Replacing side chains in a minibinder against a Flavobacteriaceae protein

The target is a pyrroline-5-carboxylate reductase catalytic N-terminal domain-containing protein from Flavobacteriaceae, possibly just one domain of it: MMTPKTMAILGDTGKFSPAMLEILARLDLRLLFVSEDEALKKELKKELRDLKTIGEIDFTGCEREGCWEADIIVLYKPDANRSSHMERIKEVATQKIVLVISDEIGPQEIGGLKKLLPNSMVVQVAFSTQQKNIKVCSEDIKVKAEVKRLFEPSGIQIN

The starting binder has 64 residues: PSRRKGGATEQELQEAARLFVELVEAPSPEERERLRRELERIAERSPNRRFARRLRERIARAMQ

Folding the sequences together gives this model.
């Protein structure tokens, strides 16, 4: 059982909620954002610095390299047309936890992602801004526990 | 900027990633050991020491 070292964050939508950034700021790991958007990088650096982020904050413009370095890959609010995206990272996501952070994706969509990433441990994390909690959705007791431990330093309620 | 130090070339990364998929899918301990040795050779030949170190860490974790 490994302790996560680097979390690569994909889905450069530029739309991290303030609450999500507060959660990320408390995680005890290196945050590696995948983005080529210089304005977004500047904004994220400022916001995460203001939150006194615990871990290192890094950026890469190469998605495959970011996923390769990562111990955990995060898909933040992934778009509906994600098949080609998953195909691009499938090999570099092998034997890694892939966190899907979205409260808008149901069991059917998660099943589809698991089929697209057959050698990854795909786990949905549902974040509720209104209730200020997360729900970790996994049938794998060990993986579920590991993901819950990942978020414990944030202080958010974990269901 | 887009510039990154210590990274793997696309070719090294592609080869290592493909071999890891084969390793995960390997049906026998003999095939797993052959694939481990191939991955070790990539790490040994790589001029990129950061990539080689990470690859060895990945190999060790995969063989647990």

The site on the target combines helical residues R64, E65, W68, E69, E91 and V92, strand residue R30, and loop residues A70, D71, T94, Q95, K96 and N119. The binder approaches it mainly with helices 1 and 3. All structures here, and all verdicts on binding drawn from them, are computed rather than measured. Each mutant is built on the running best and compared with it, and replacements always refer to the binder.

1. What does L13H/R61Y do, with one replacement in helix 1 and one in helix 3? Predicted affinity falls, and the starting design stays. L13 lies against target R64, E65 and W68, while R61 forms a salt bridge with target D71. The mutant cannot be placed reliably, so its contacts are unknown. A polar ring may suit the leucine's site poorly, and tyrosine lacks arginine's charge; either could be responsible.

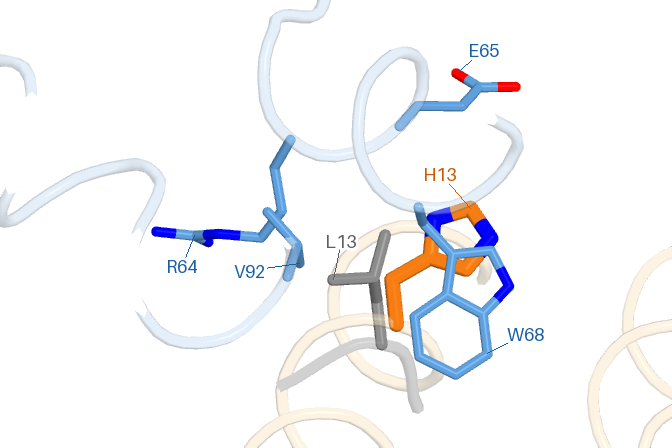
L13H near target R64, E65, W68 and V92, with the old side chain gray, the new one orange and target residues blue. Only one of the repeated predictions is pictured each time, with dashes for its possible hydrogen bonds; a bond that most other predictions lack is treated as absent in the text.

2. How about L13F/E25R, both in helix 1? Predicted affinity decreases, with no dependable binding arrangement. Phenylalanine keeps position 13 hydrophobic but is bulkier and flatter than leucine. Arginine reverses the charge of E25, which hydrogen-bonds to target N119. The two effects cannot be separated, and neither replacement is kept.

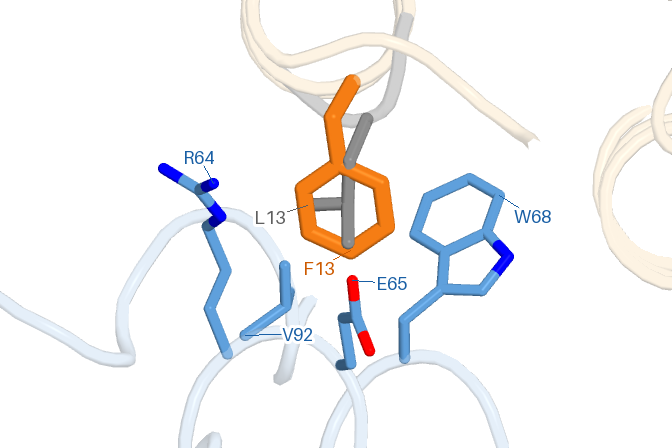
L13F with target R64, E65, W68 and V92.

3. Suppose we make E10Y/R61H, in helices 1 and 3? Predicted affinity is about unchanged, so the starting design remains. E10's salt bridge to target R64 becomes a hydrogen bond and packing from tyrosine. H61 only grazes target Q95, giving up the bridge to D71. Binder Q14 also loses its hydrogen bonds, and F20 leaves target W68. The tyrosine may offset these losses, or the lost contacts may matter little.

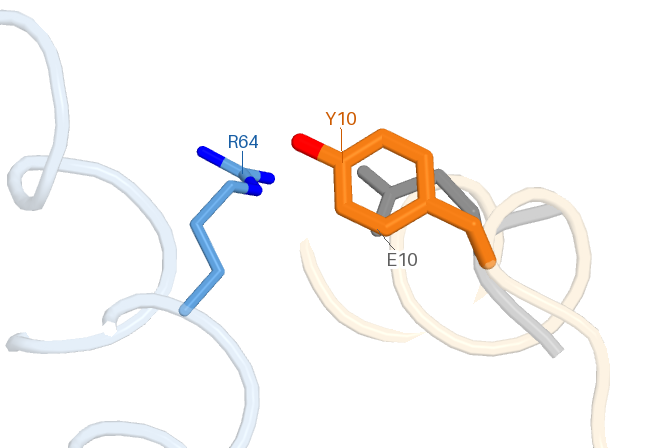
E10Y beside target R64.

4. What follows from R54H alone, in helix 3? Predicted affinity holds about level, and the mutant is set aside. Arginine rests against target E69 and hydrogen-bonds to its backbone; the shorter histidine keeps only the packing. Binder Q14 also loses its bond to target E91. Apparently neither hydrogen bond is essential.

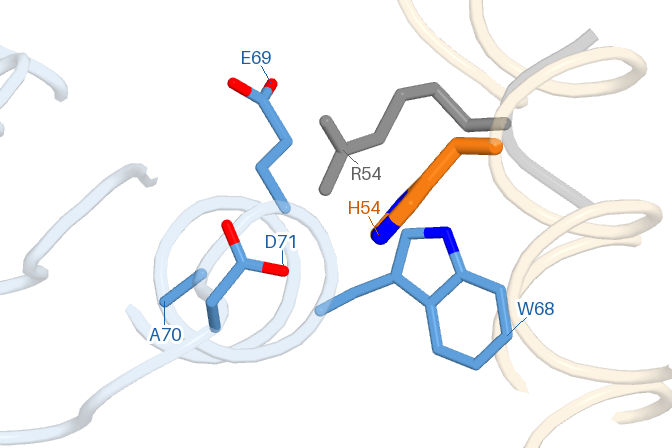
R54H among target W68, E69, A70 and D71.

5. What happens with Q14N/F20Y in helix 1? Predicted affinity rises, making this the running best. The shorter N14 keeps the hydrogen bond to target R64 but not the one to E91. The ring at position 20 moves from target W68 to T94 and Q95, a more polar surface that could suit tyrosine. Meanwhile binder E10 loses its salt bridge and A16 its contact with W68. Helix 1 may be seated better, but neither replacement can claim the gain alone.

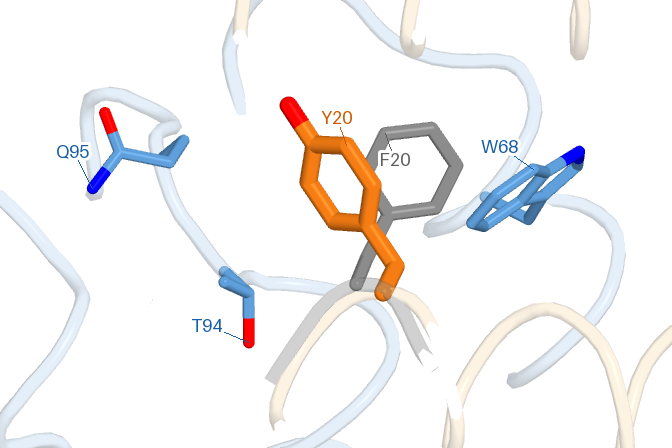
F20Y with target W68, T94 and Q95.

6. And L13Y/L55F, one in each contacting helix? Predicted affinity falls sharply, and the pair is dropped. Both leucines touch target W68, with L13 also meeting R64 and E65. No trustworthy complex emerges, plausibly because the larger rings crowd the tryptophan. Every ring tried at position 13 accompanies a loss, although always with a second replacement.

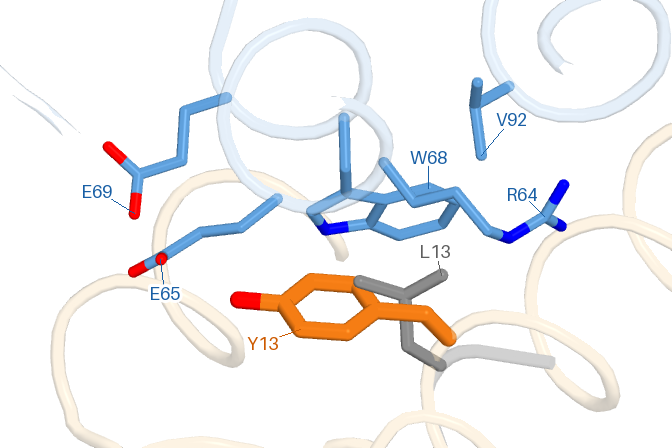
L13Y near target R64, E65, W68, E69 and V92.

7. Where does R18H/R50N take us, removing an arginine from each of these helices? Predicted affinity stays much the same, as does the running best. R18 only brushes target E91, whereas histidine hydrogen-bonds to it. Position 50 makes marginal contact with target E69 before and after, and binder R58 loses its packing against target K96. A new hydrogen bond need not bring a net gain, perhaps because water already satisfies such groups.

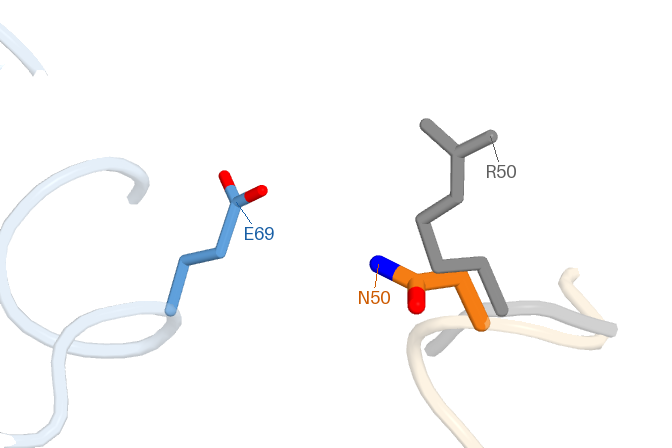
R50N beside target E69.

8. What would you expect of V21P/E25L in helix 1? Predicted affinity decreases, and we discard the mutant. V21 nestles against target E91 and T94, and E25 hydrogen-bonds to target N119. The mutant's position is too uncertain to read. Proline tends to disrupt a helix, and leucine's side chain cannot hydrogen-bond, so both are reasonable suspects.

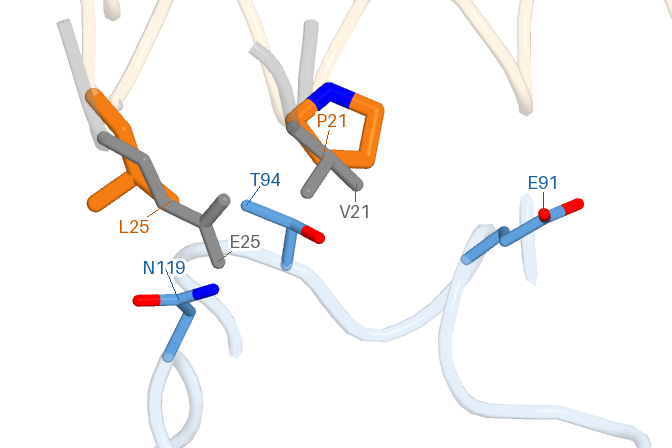
V21P/E25L with target E91, T94 and N119.

9. How does P1S/V21T fare, changing the first residue and helix 1? Predicted affinity increases, and both replacements carry forward. Threonine resembles valine in shape but has a hydroxyl, and a hydrogen bond to target T94 takes the place of packing against E91 and T94. Binder R58 loses contact with target K96. Position 1 has no lasting contact in either form, so T21 is the likelier cause, though it is not tested alone.

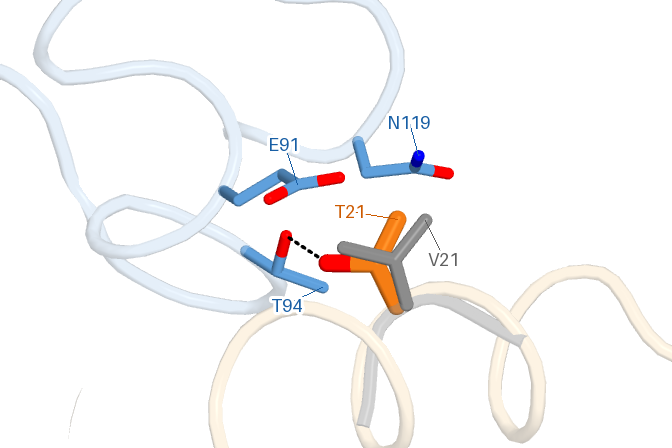
V21T with target E91, T94 and N119.

10. What about R3P, in the binder's opening loop? There is little change in predicted affinity, and the replacement is not kept. Neither residue touches the target consistently, which may explain why removing a charge and stiffening the backbone count for so little here.

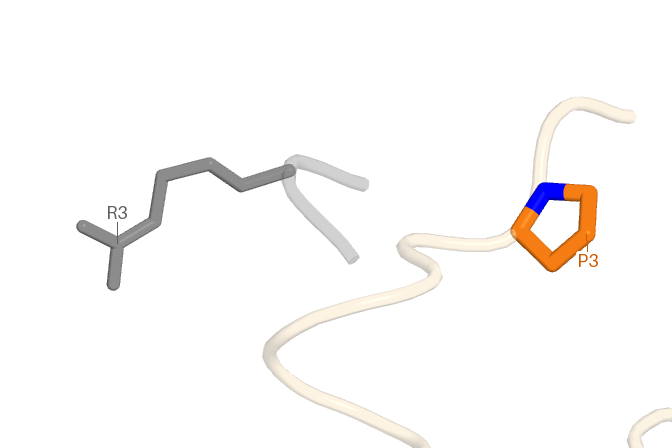
R3P, with the old binder laid onto the new pose and no target residue close enough to draw.

11. What does F51I do in helix 3? Predicted affinity falls, so F51 stays. Its ring lies against target W68, which isoleucine scarcely reaches. Since this replacement comes alone, the loss belongs to it. A broad aromatic side chain probably fits the tryptophan better than a smaller branched one.

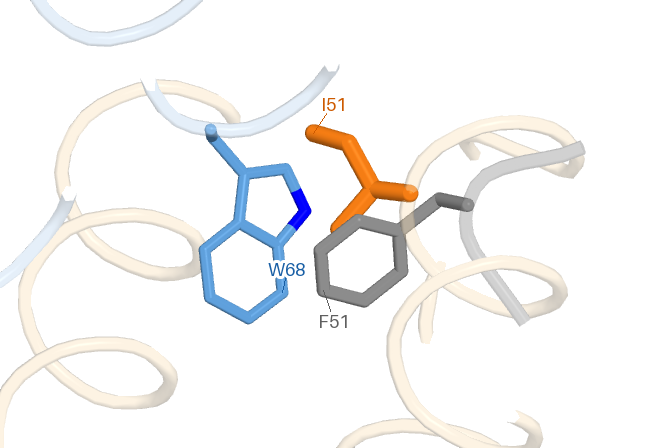
F51I beside target W68.

12. Next, what of N14Q/A17M in helix 1? The decrease in predicted affinity is large, and the running best stands. N14 hydrogen-bonds to target R64, and A17 sits close against target W68 and E91. The mutant has no reliable placement. Glutamine at 14 is already accommodated in the starting design, so suspicion falls mainly on methionine, which may need more room than alanine's site offers.

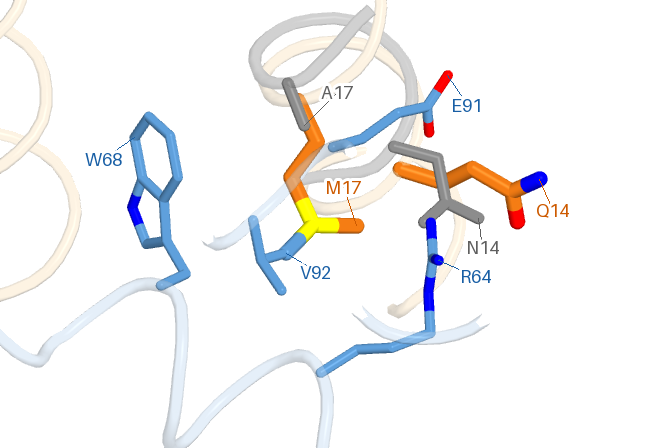
N14Q/A17M with target R64, W68, E91 and V92.

13. What comes of R18K/Y20F, also in helix 1? Predicted affinity rises, and this mutant becomes the running best. Lysine keeps arginine's positive charge and its packing against target E91. Phenylalanine stays on target T94 but lacks tyrosine's contact with Q95. These contacts do not explain the gain or show which replacement supplies it. They do suggest that the tyrosine hydroxyl is dispensable.

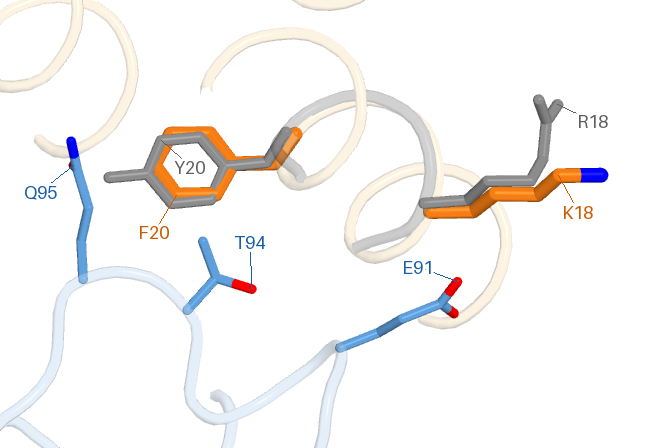
R18K/Y20F with target E91, T94 and Q95.

14. And if we make the neighboring replacements A17R/K18Q? Predicted affinity falls steeply, and neither is retained. A17 is tucked against target W68 and E91, and K18 leans on E91. The modelled complex becomes unreliable. Losing lysine's charge may contribute, but arginine, like methionine earlier, puts a long side chain at position 17, and crowding would account for both results.

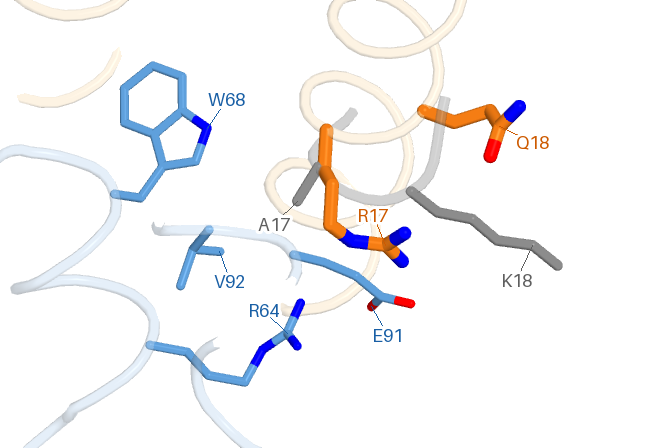
A17R/K18Q with target R64, W68, E91 and V92.

15. What is the effect of T9S, early in helix 1? Predicted affinity is essentially level, so T9 remains. Serine keeps the hydroxyl and sheds a methyl group. Neither side chain has a persistent target contact, so there is presumably little to gain or lose.

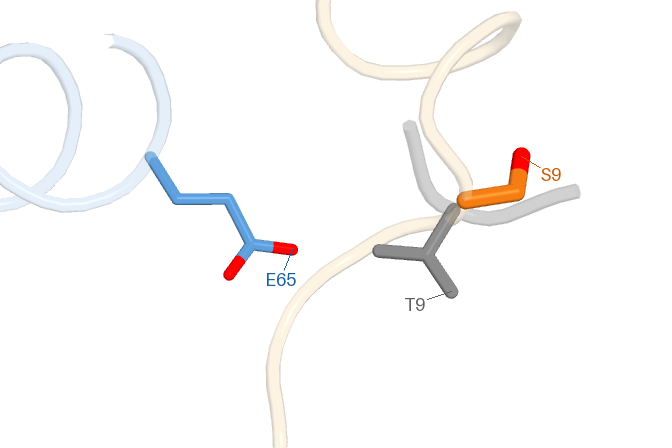
T9S with target E65.

16. What does F51I do now that the running best carries K18 and F20? Predicted affinity again decreases, and phenylalanine is retained. This time isoleucine does rest against target W68, but binder R58 loses both its packing against that residue and its hydrogen bond to the W68 backbone. Merely touching the tryptophan seems insufficient; the ring may give a better fit and help seat helix 3.

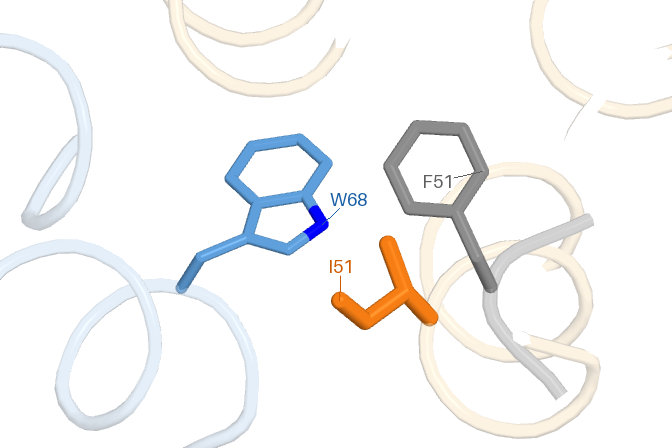
F51I and target W68.

17. How does V24R/R50Q perform, in helices 1 and 3? Predicted affinity falls a long way, so the pair is rejected. V24 fits against target T94 and Q95, while R50 now bridges to target E69 despite the like charge of target R30 nearby. The mutant's contacts cannot be established. Since position 50 accepts asparagine in an earlier pair, the long, charged arginine at 24 is the stronger suspect, although the lost salt bridge may matter too.

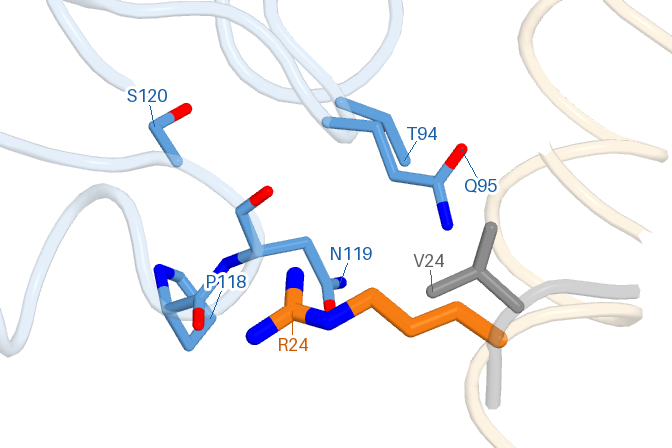
V24R, with the mutant laid onto the earlier design's pose, near target T94, Q95, P118, N119 and S120.

18. What happens with R54L in helix 3? Predicted affinity increases, and leucine joins the running best. Arginine's hydrogen bond to the target E69 backbone and its salt bridge with D71 give way to packing against W68 and E69. Binder R58 gains a bond to the E69 backbone while losing its packing against W68, and E25 settles against target N119. Covering the tryptophan with a nonpolar group probably helps: histidine here packs only against E69 and brings no gain.

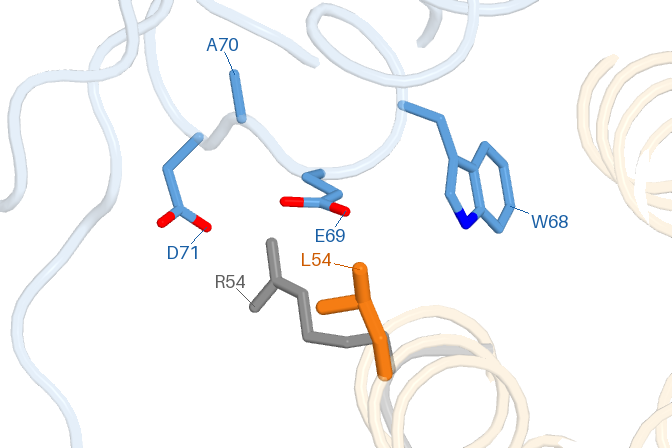
R54L among target W68, E69, A70 and D71.

19. What do we get from S2P/Q11R, in the opening loop and helix 1? Predicted affinity hardly moves, and the running best is unchanged. Neither position holds a stable target contact before or after, so the added rigidity and charge apparently have little bearing on the interface.

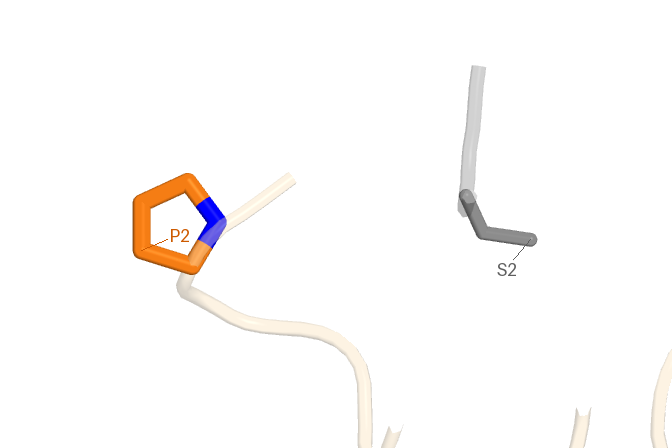
S2P, with the old binder laid onto the new pose and no target residue near enough to draw.

The best design overall is the mutant from paragraph 18, which differs from the start by P1S/Q14N/R18K/V21T/R54L. Its predicted affinity is far higher, and its interface is modelled with confidence. Its sequence is: SSRRKGGATEQELNEAAKLFTELVEAPSPEERERLRRELERIAERSPNRRFARLLRERIARAMQ

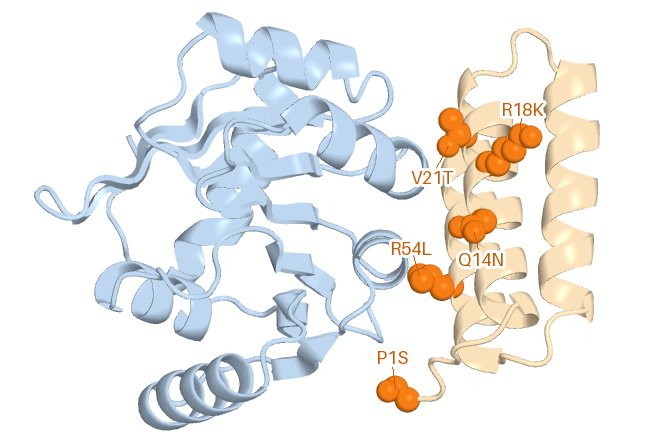
The whole final complex, with the target pale blue, the binder pale orange and side chains that differ from the start as orange spheres.

So what does this target want? The predictions favor nonpolar side chains fitted around target W68: binder L13, A16, A17, F51, L54 and L55. The clearest evidence, from single replacements, supports phenylalanine over isoleucine at 51 and leucine over arginine at 54. Along helix 1, they favor F20 and V24 against target T94 and Q95, and K18 against E91.

Polar contacts complete the modelled interface. Binder N14 hydrogen-bonds to target R64, T21 to T94 and the E91 backbone, and E25 to N119. Binder R58 bonds to the backbone of target W68, E69 and A70 and bridges to D71, while R50 bridges to E69 but seems replaceable.

The predictions argue against rings at 13 or 55, long side chains at 17 or 24, proline at 21 and losing glutamate at 25, though each warning comes from paired replacements. Changes at noncontacting positions 2, 3, 9 and 11 make little predicted difference.